The target is the copper resistance protein NlpE from Sutterella, or possibly one domain of it: MSFSKVLFAALFSVSLAAGAAETAHKDTGLEGHWSGVLLSQAEEAADAELSLDHYGCYALSVKKDRGIETGFFEVKNGRVLLKNSGGVVNREFEVGKDGKLHLLDAEGKPLVMAAENCCSLYKD

The starting binder is a nanobody of 121 residues: EVQLVESGGGLVQAGGSLRLSCAASGRTFSDYTMGWFRQAPGKERTFVARILASDGSTYYADSVKGRFTISRDNAKNTVYLQMNSLKPEDTAIYYCAAVHGNGFLVPADYWGQGTQVTVSS

Predicted complex (target, then binder):
Amino acid sequence: MSFSKVLFAALFSVSLAAGAAETAHKDTGLEGHWSGVLLSQAEEAADAELSLDHYGCYALSVKKDRGIETGFFEVKNGRVLLKNSGGVVNREFEVGKDGKLHLLDAEGKPLVMAAENCCSLYKD
Amino acid sequence: EVQLVESGGGLVQAGGSLRLSCAASGRTFSDYTMGWFRQAPGKERTFVARILASDGSTYYADSVKGRFTISRDNAKNTVYLQMNSLKPEDTAIYYCAAVHGNGFLVPADYWGQGTQVTVSS
Repeated sequence: MSFSKVLFAALFSVSLAAGAAETAHKDTGLEGHWSGVLLSQAEEAADAELSLDHYGCYALSVKKDRGIETGFFEVKNGRVLLKNSGGVVNREFEVGKDGKLHLLDAEGKPLVMAAENCCSLYKD
Repeated sequence: EVQLVESGGGLVQAGGSLRLSCAASGRTFSDYTMGWFRQAPGKERTFVARILASDGSTYYADSVKGRFTISRDNAKNTVYLQMNSLKPEDTAIYYCAAVHGNGFLVPADYWGQGTQVTVSS
């Protein structure tokens, strides 16, 4: 396979991906503002607000954390993945039949801290 | 599979210092967020410190901020906990923990066996 063919395909794919990124995010029904209780970076339950926009980006504010966590989100197989710009998953949620986003632990199970009313988000 | 082995615990007088090490073997260490937990006698295991896989950002329990420092050396597959200004209430078994990506350590994917730290007054 020639180098020119591989390079052309890569550039063409990058161009389409860039255009697809601008237009490829179809509404998932989850876009909007979400509120609830999640874990801070020091693994403490804290009030949180999550924004999922129509461009596929998220912004997450957790009360005990400094600053705002940002990146992109992906909806796949009933799950929402929050990823940083390098593609590393920061948080994963299950979309519940109750209409909430339930934070998942590392084993893919809902993380529940009942005494702290953690760890889920409801849509505002 | 990842195996975690803690070392560096011991007996120290109040005001002293210890450095704990946690050697990791197995999968790519740099893909794991690392942390330390501790368990005092008769108490539940509690969070001490966390260092993210992606950018090395560090986070601490309030009870140890300013006294403890978590760090990592990806070339040596090792995470450290530098403990300064030790107090008797820091007496506990200290556990190293790992989770893939930037995940939370409750629960962690892997745990070490623990190392005892005893701080005498």

Numbering runs sequentially along each chain, with no antibody scheme. All structures and binding effects here are computed, and none has been measured.

The site spans target strands and loops, including L39 to E44, V88 to R91 and D105 to E107. Initially, binder R50 in CDR2 forms a salt bridge with target E43 and hydrogen bonds with Q41, which binder Y59 also touches. Framework F47 rests against target A42 and E43. In CDR3, F104 meets target L39 and E43, and the L105 backbone hydrogen bonds to E43. All mutations are in the binder.

Q: What does Y59->T + D109->E do?

A: The variant is expected to be a much weaker binder, with no reliable pose. Threonine replaces the ring lying against target Q41, while glutamate lengthens a CDR3 side chain that has no steady contact. Their effects cannot be separated.

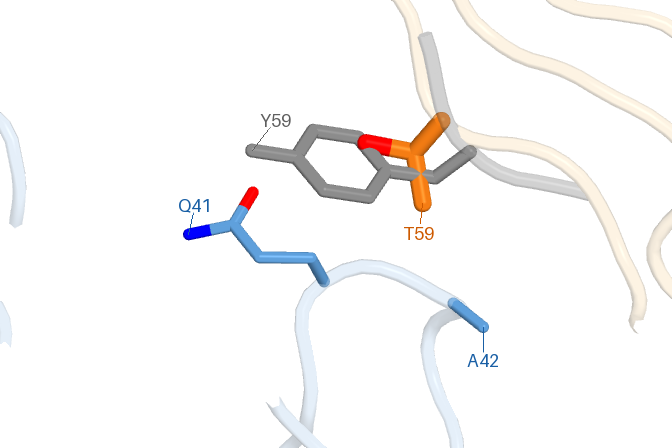
Y59->T near target Q41 and A42, with the old side chain gray, the new one orange and target residues blue. The close-ups each come from a single predicted structure, whose polar contacts are dashed; the description keeps to bonds found in a majority of the models.

Q: How about Y59->K + D109->V?

A: Predicted binding is far weaker, and the pose is again uncertain. Both pairs remove the ring beside target Q41, a possible common cause, but both also alter binder position 109.

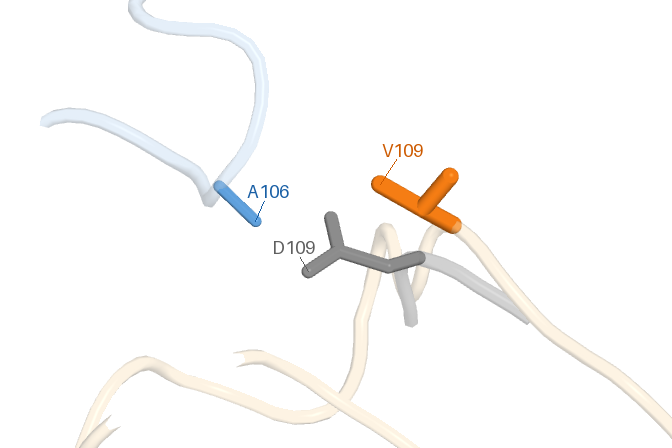
D109->V near target A106, with the variant laid onto the earlier pose.

Q: What happens with R50->N?

A: A much weaker binder is expected, without a dependable pose. Asparagine is short and neutral, so it probably cannot replace arginine's salt bridge to target E43 or its hydrogen bonds to Q41.

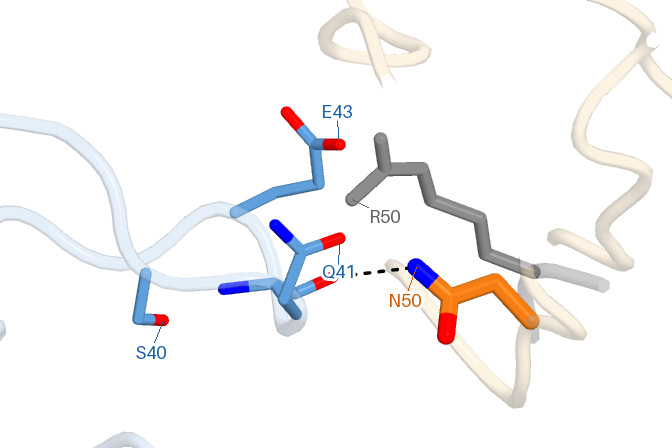
R50->N beside target S40, Q41 and E43.

Q: And G101->V, in CDR3?

A: Predicted binding falls sharply, and no clear pose emerges. The glycine has no steady target contact, so contacts do not explain this. The loop may need its small size or backbone freedom.

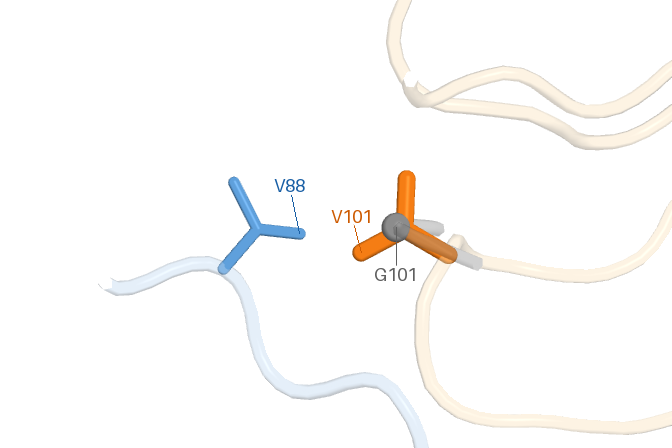
G101->V near target V88.

Q: What comes of N102->L?

A: This is expected to be a weaker binder, with an uncertain pose. The asparagine only grazes target V88, V89 and N90. Leucine's side chain cannot hydrogen bond, and may fit that partly polar edge less well.

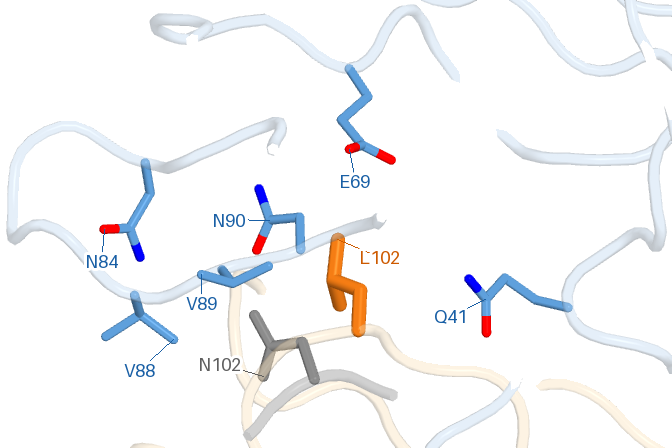
N102->L near target V88, V89 and N90.

Q: What does D109->N change?

A: A stronger binder is expected, and it becomes the best design so far. Asparagine brushes target A106, and binder V106 gains contact with target E43. Removing a negative charge may ease the approach to acidic target D105 and E107.

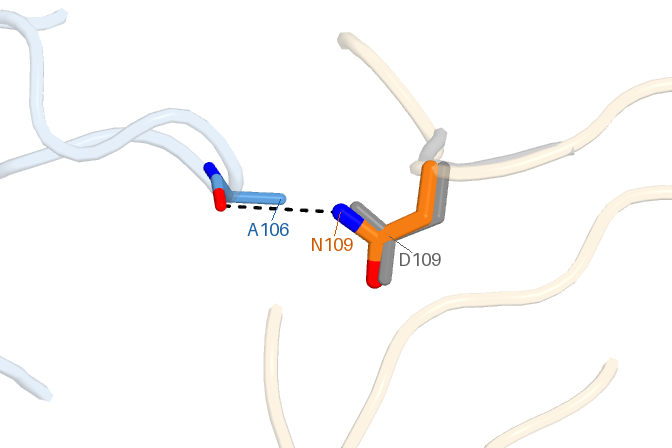
D109->N near target A106.

Q: What about N109->Y?

A: The variant is expected to be a much stronger binder and is carried forward. Where asparagine hardly reaches the target, tyrosine lies against D105 and E107 and hydrogen bonds to D105. A long ring with a polar tip seems to suit this acidic patch.

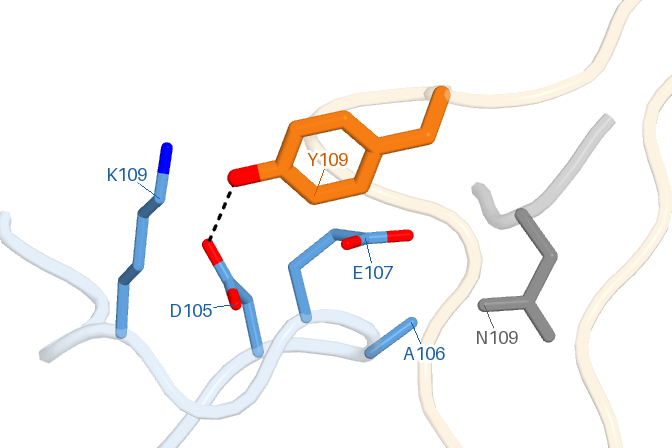
N109->Y among target D105, A106, E107 and K109, with the old binder laid onto the new pose.

Q: How does F104->Y + Y109->N fare?

A: It is expected to bind far more weakly than the best design so far. Y104 adds hydrogen bonds to target R91 and the L39 backbone, but N109 gives up the contacts with target D105 and E107. Binder S54 and V99 also lose touch with target V88 and A106, respectively. Undoing the previous gain probably matters, leaving the value of Y104 unclear.

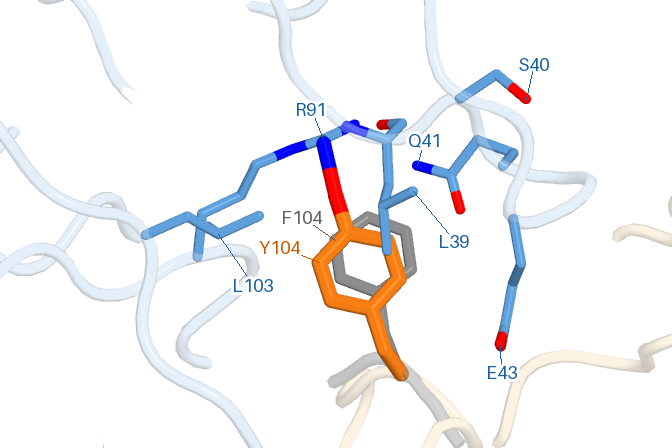
F104->Y near target L39, E43, R91 and L103.

Q: What follows from V106->N?

A: The prediction is a much weaker binder, in a shifted pose. Valine touches target E43 and hydrogen bonds to it through the backbone, whereas asparagine meets target A106 instead. Binder Y59 finds new partners, but S54 and N102 leave target V88. A nonpolar side chain here may help seat CDR3.

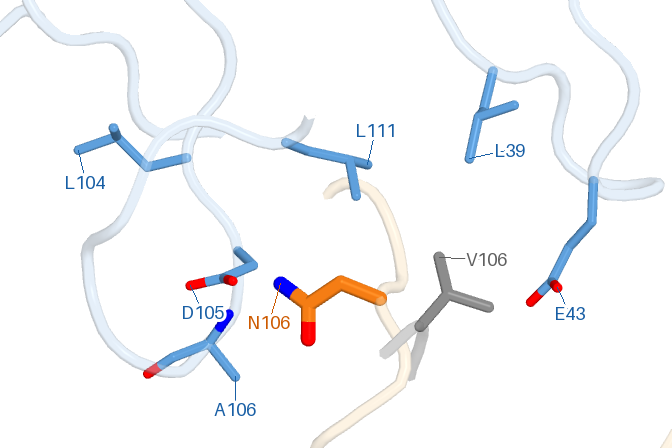
V106->N near target L39, E43, A106 and L111.

Q: And R50->T + G103->L?

A: Expected binding is far weaker, with no trustworthy pose. Threonine lacks the charge and reach that arginine brings to target Q41 and E43. Leucine adds bulk where CDR3 glycine skims target V89 and N90. Either could be responsible, though losing R50 alone is already costly.

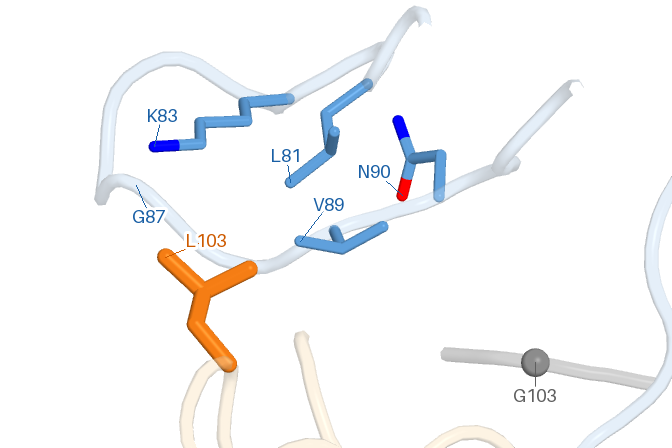
G103->L near target V89 and N90, with the variant laid onto the earlier pose.

Q: What is the effect of F104->Q?

A: It is expected to be a weaker binder. Glutamine still meets target L39 and E43 but loses the ring's contact with R91. Binder R50 also stops nestling against target E43. The smaller, polar side chain may fill the space less well.

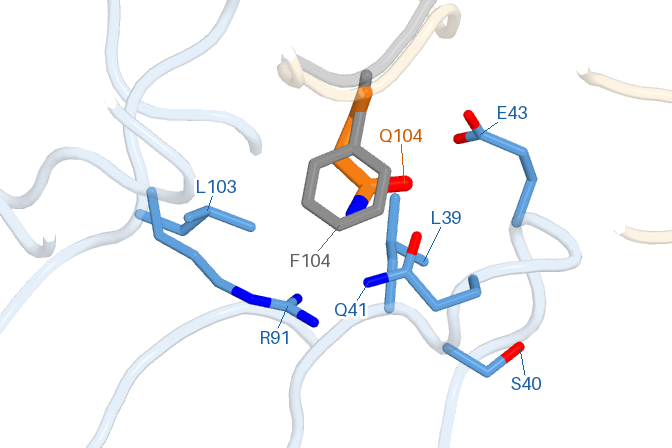
F104->Q near target L39, E43 and R91.

Q: How about Y109->R?

A: Predicted binding weakens. Arginine forms a salt bridge with target E107, but loses tyrosine's contacts with D105 and sits close to the positive target K109. That nearby like charge may offset the attraction.

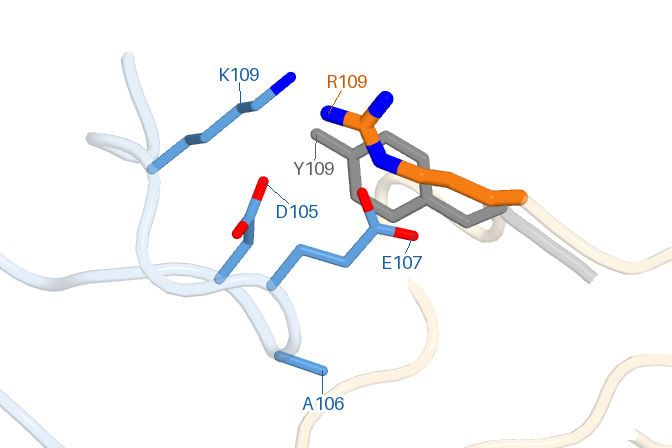
Y109->R among target D105, E107 and K109.

Q: What does Y59->N + Y109->I give?

A: A much weaker binder is expected, and its pose is unresolved. The pair removes one ring from target Q41 and another from target D105 and E107. Both replacements are shorter, and either loss could matter.

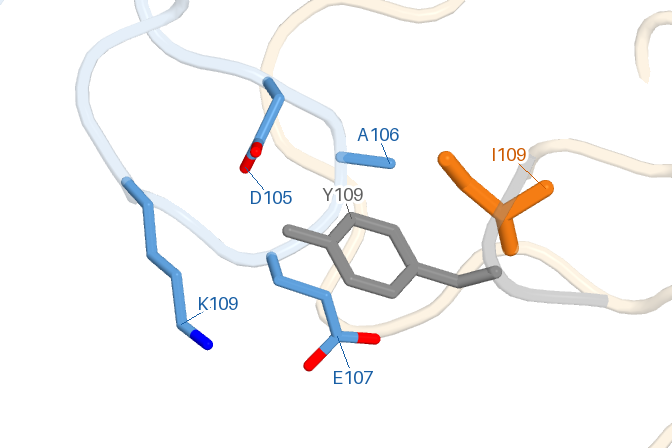
Y109->I near target D105 and E107, with the variant laid onto the earlier pose.

Q: What happens with Y109->F?

A: This variant is expected to be a far weaker binder. Without the hydroxyl that bonds to target D105, the ring keeps no steady contact, and binder V99 leaves target A106. The polar tip appears to hold the ring in place in this design.

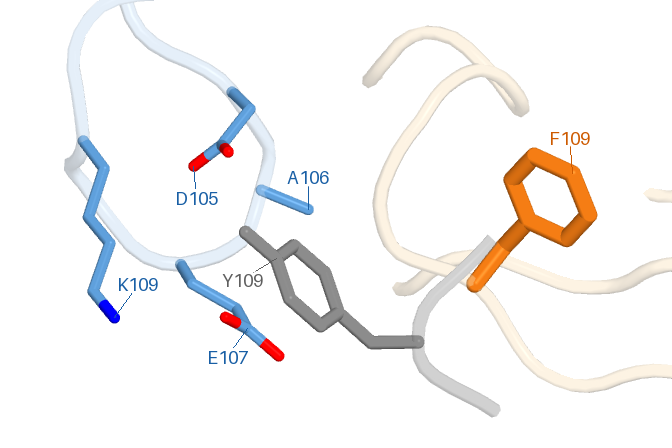
Y109->F near target D105, A106 and E107.

Q: And F104->Q + P107->G?

A: The pair is expected to make a stronger binder and becomes the best design so far. In CDR3, proline rests against target D105, while its glycine replacement forms a backbone-to-backbone hydrogen bond with target A106. Q104 keeps target L39 and E43 but loses R91.

Elsewhere, binder N102 gains contact with target N90, and binder V106 with target L39. Y109 loses its hydrogen bond to target D105, V99 leaves target A106, and R50 fits less snugly against target E43.

Since F104->Q alone is unfavorable, the gain points to P107->G, at least alongside Q104. Glycine has the backbone NH that proline lacks, and its flexibility may let the loop settle closer.

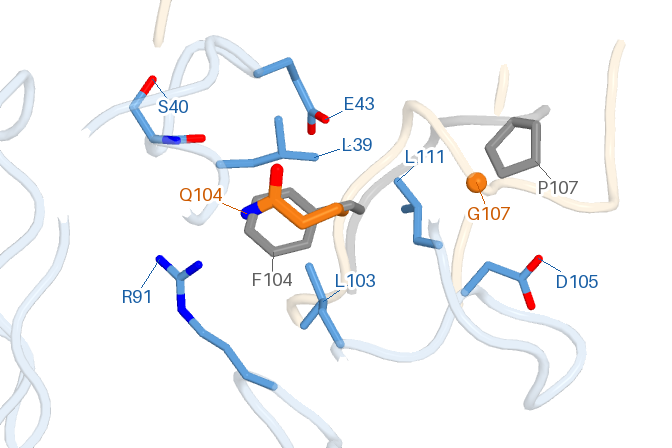
F104->Q + P107->G near target L39, E43, R91 and D105.

Q: What comes of R50->E + Y109->F?

A: Predicted binding drops steeply, with no convincing pose. Glutamate puts a negative charge where arginine pairs with target E43, which probably causes repulsion. Phenylalanine strips the hydroxyl from the ring beside target E107, so the cost cannot be assigned to either alone.

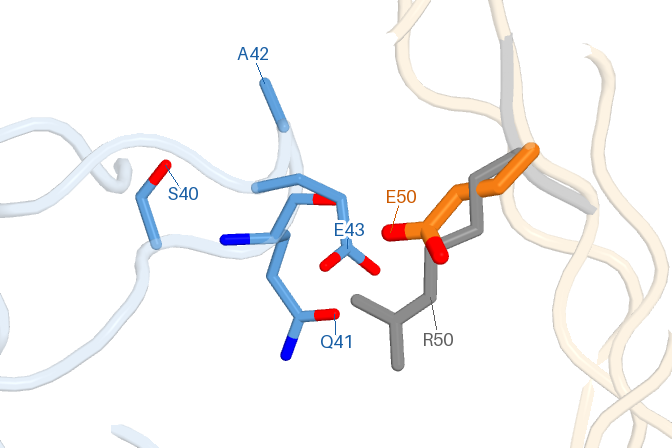
R50->E near target Q41 and E43, with the variant laid onto the earlier pose.

Q: What does A108->V do?

A: It is expected to be a much weaker binder, and the pose moves. Alanine lightly touches target A106, while valine makes no steady contact. Binder F37 and L52 gain contacts with target E43 and Q41, respectively, but S54 and N102 leave target V88, and N102 loses its backbone bond to V89. The branched side chain may reshape CDR3.

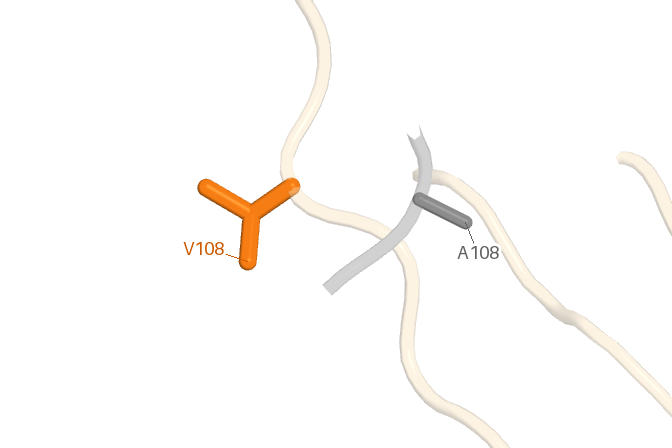
A108->V with the old binder laid onto the new pose, and no target residue close enough to draw.

The best design overall carries F104->Q + P107->G + D109->Y. It is expected to be a much stronger binder than the start, with a confidently predicted interface: EVQLVESGGGLVQAGGSLRLSCAASGRTFSDYTMGWFRQAPGKERTFVARILASDGSTYYADSVKGRFTISRDNAKNTVYLQMNSLKPEDTAIYYCAAVHGNGQLVGAYYWGQGTQVTVSS

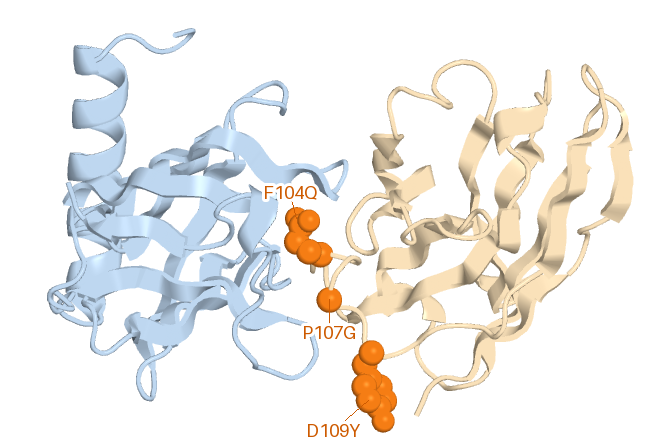
The final complex, with the target pale blue, the binder pale orange and side chains that differ from the start as orange spheres.

The predictions favor a binder built around target Q41 and E43. Binder R50 supplies a long, positive side chain for both, while the backbones of L105 and V106 hydrogen bond to E43. The rings of F47 and Y59 flank this center, though neither is tested alone.

In CDR3, the predictions favor polar N102 beside target V88 to N90, nonpolar V106 against target L39, E43 and L111, and glycine at 107 for a backbone bond to target A106. Tyrosine is the preferred residue at binder position 109, beside the acidic patch, although its bond to D105 does not persist. Glutamine at 104 is accepted alongside G107, with no evidence that it helps.

They argue against replacing R50, adding bulk at G101 or A108, making N102 hydrophobic or V106 polar, and placing a negative charge or a purely nonpolar side chain at binder position 109.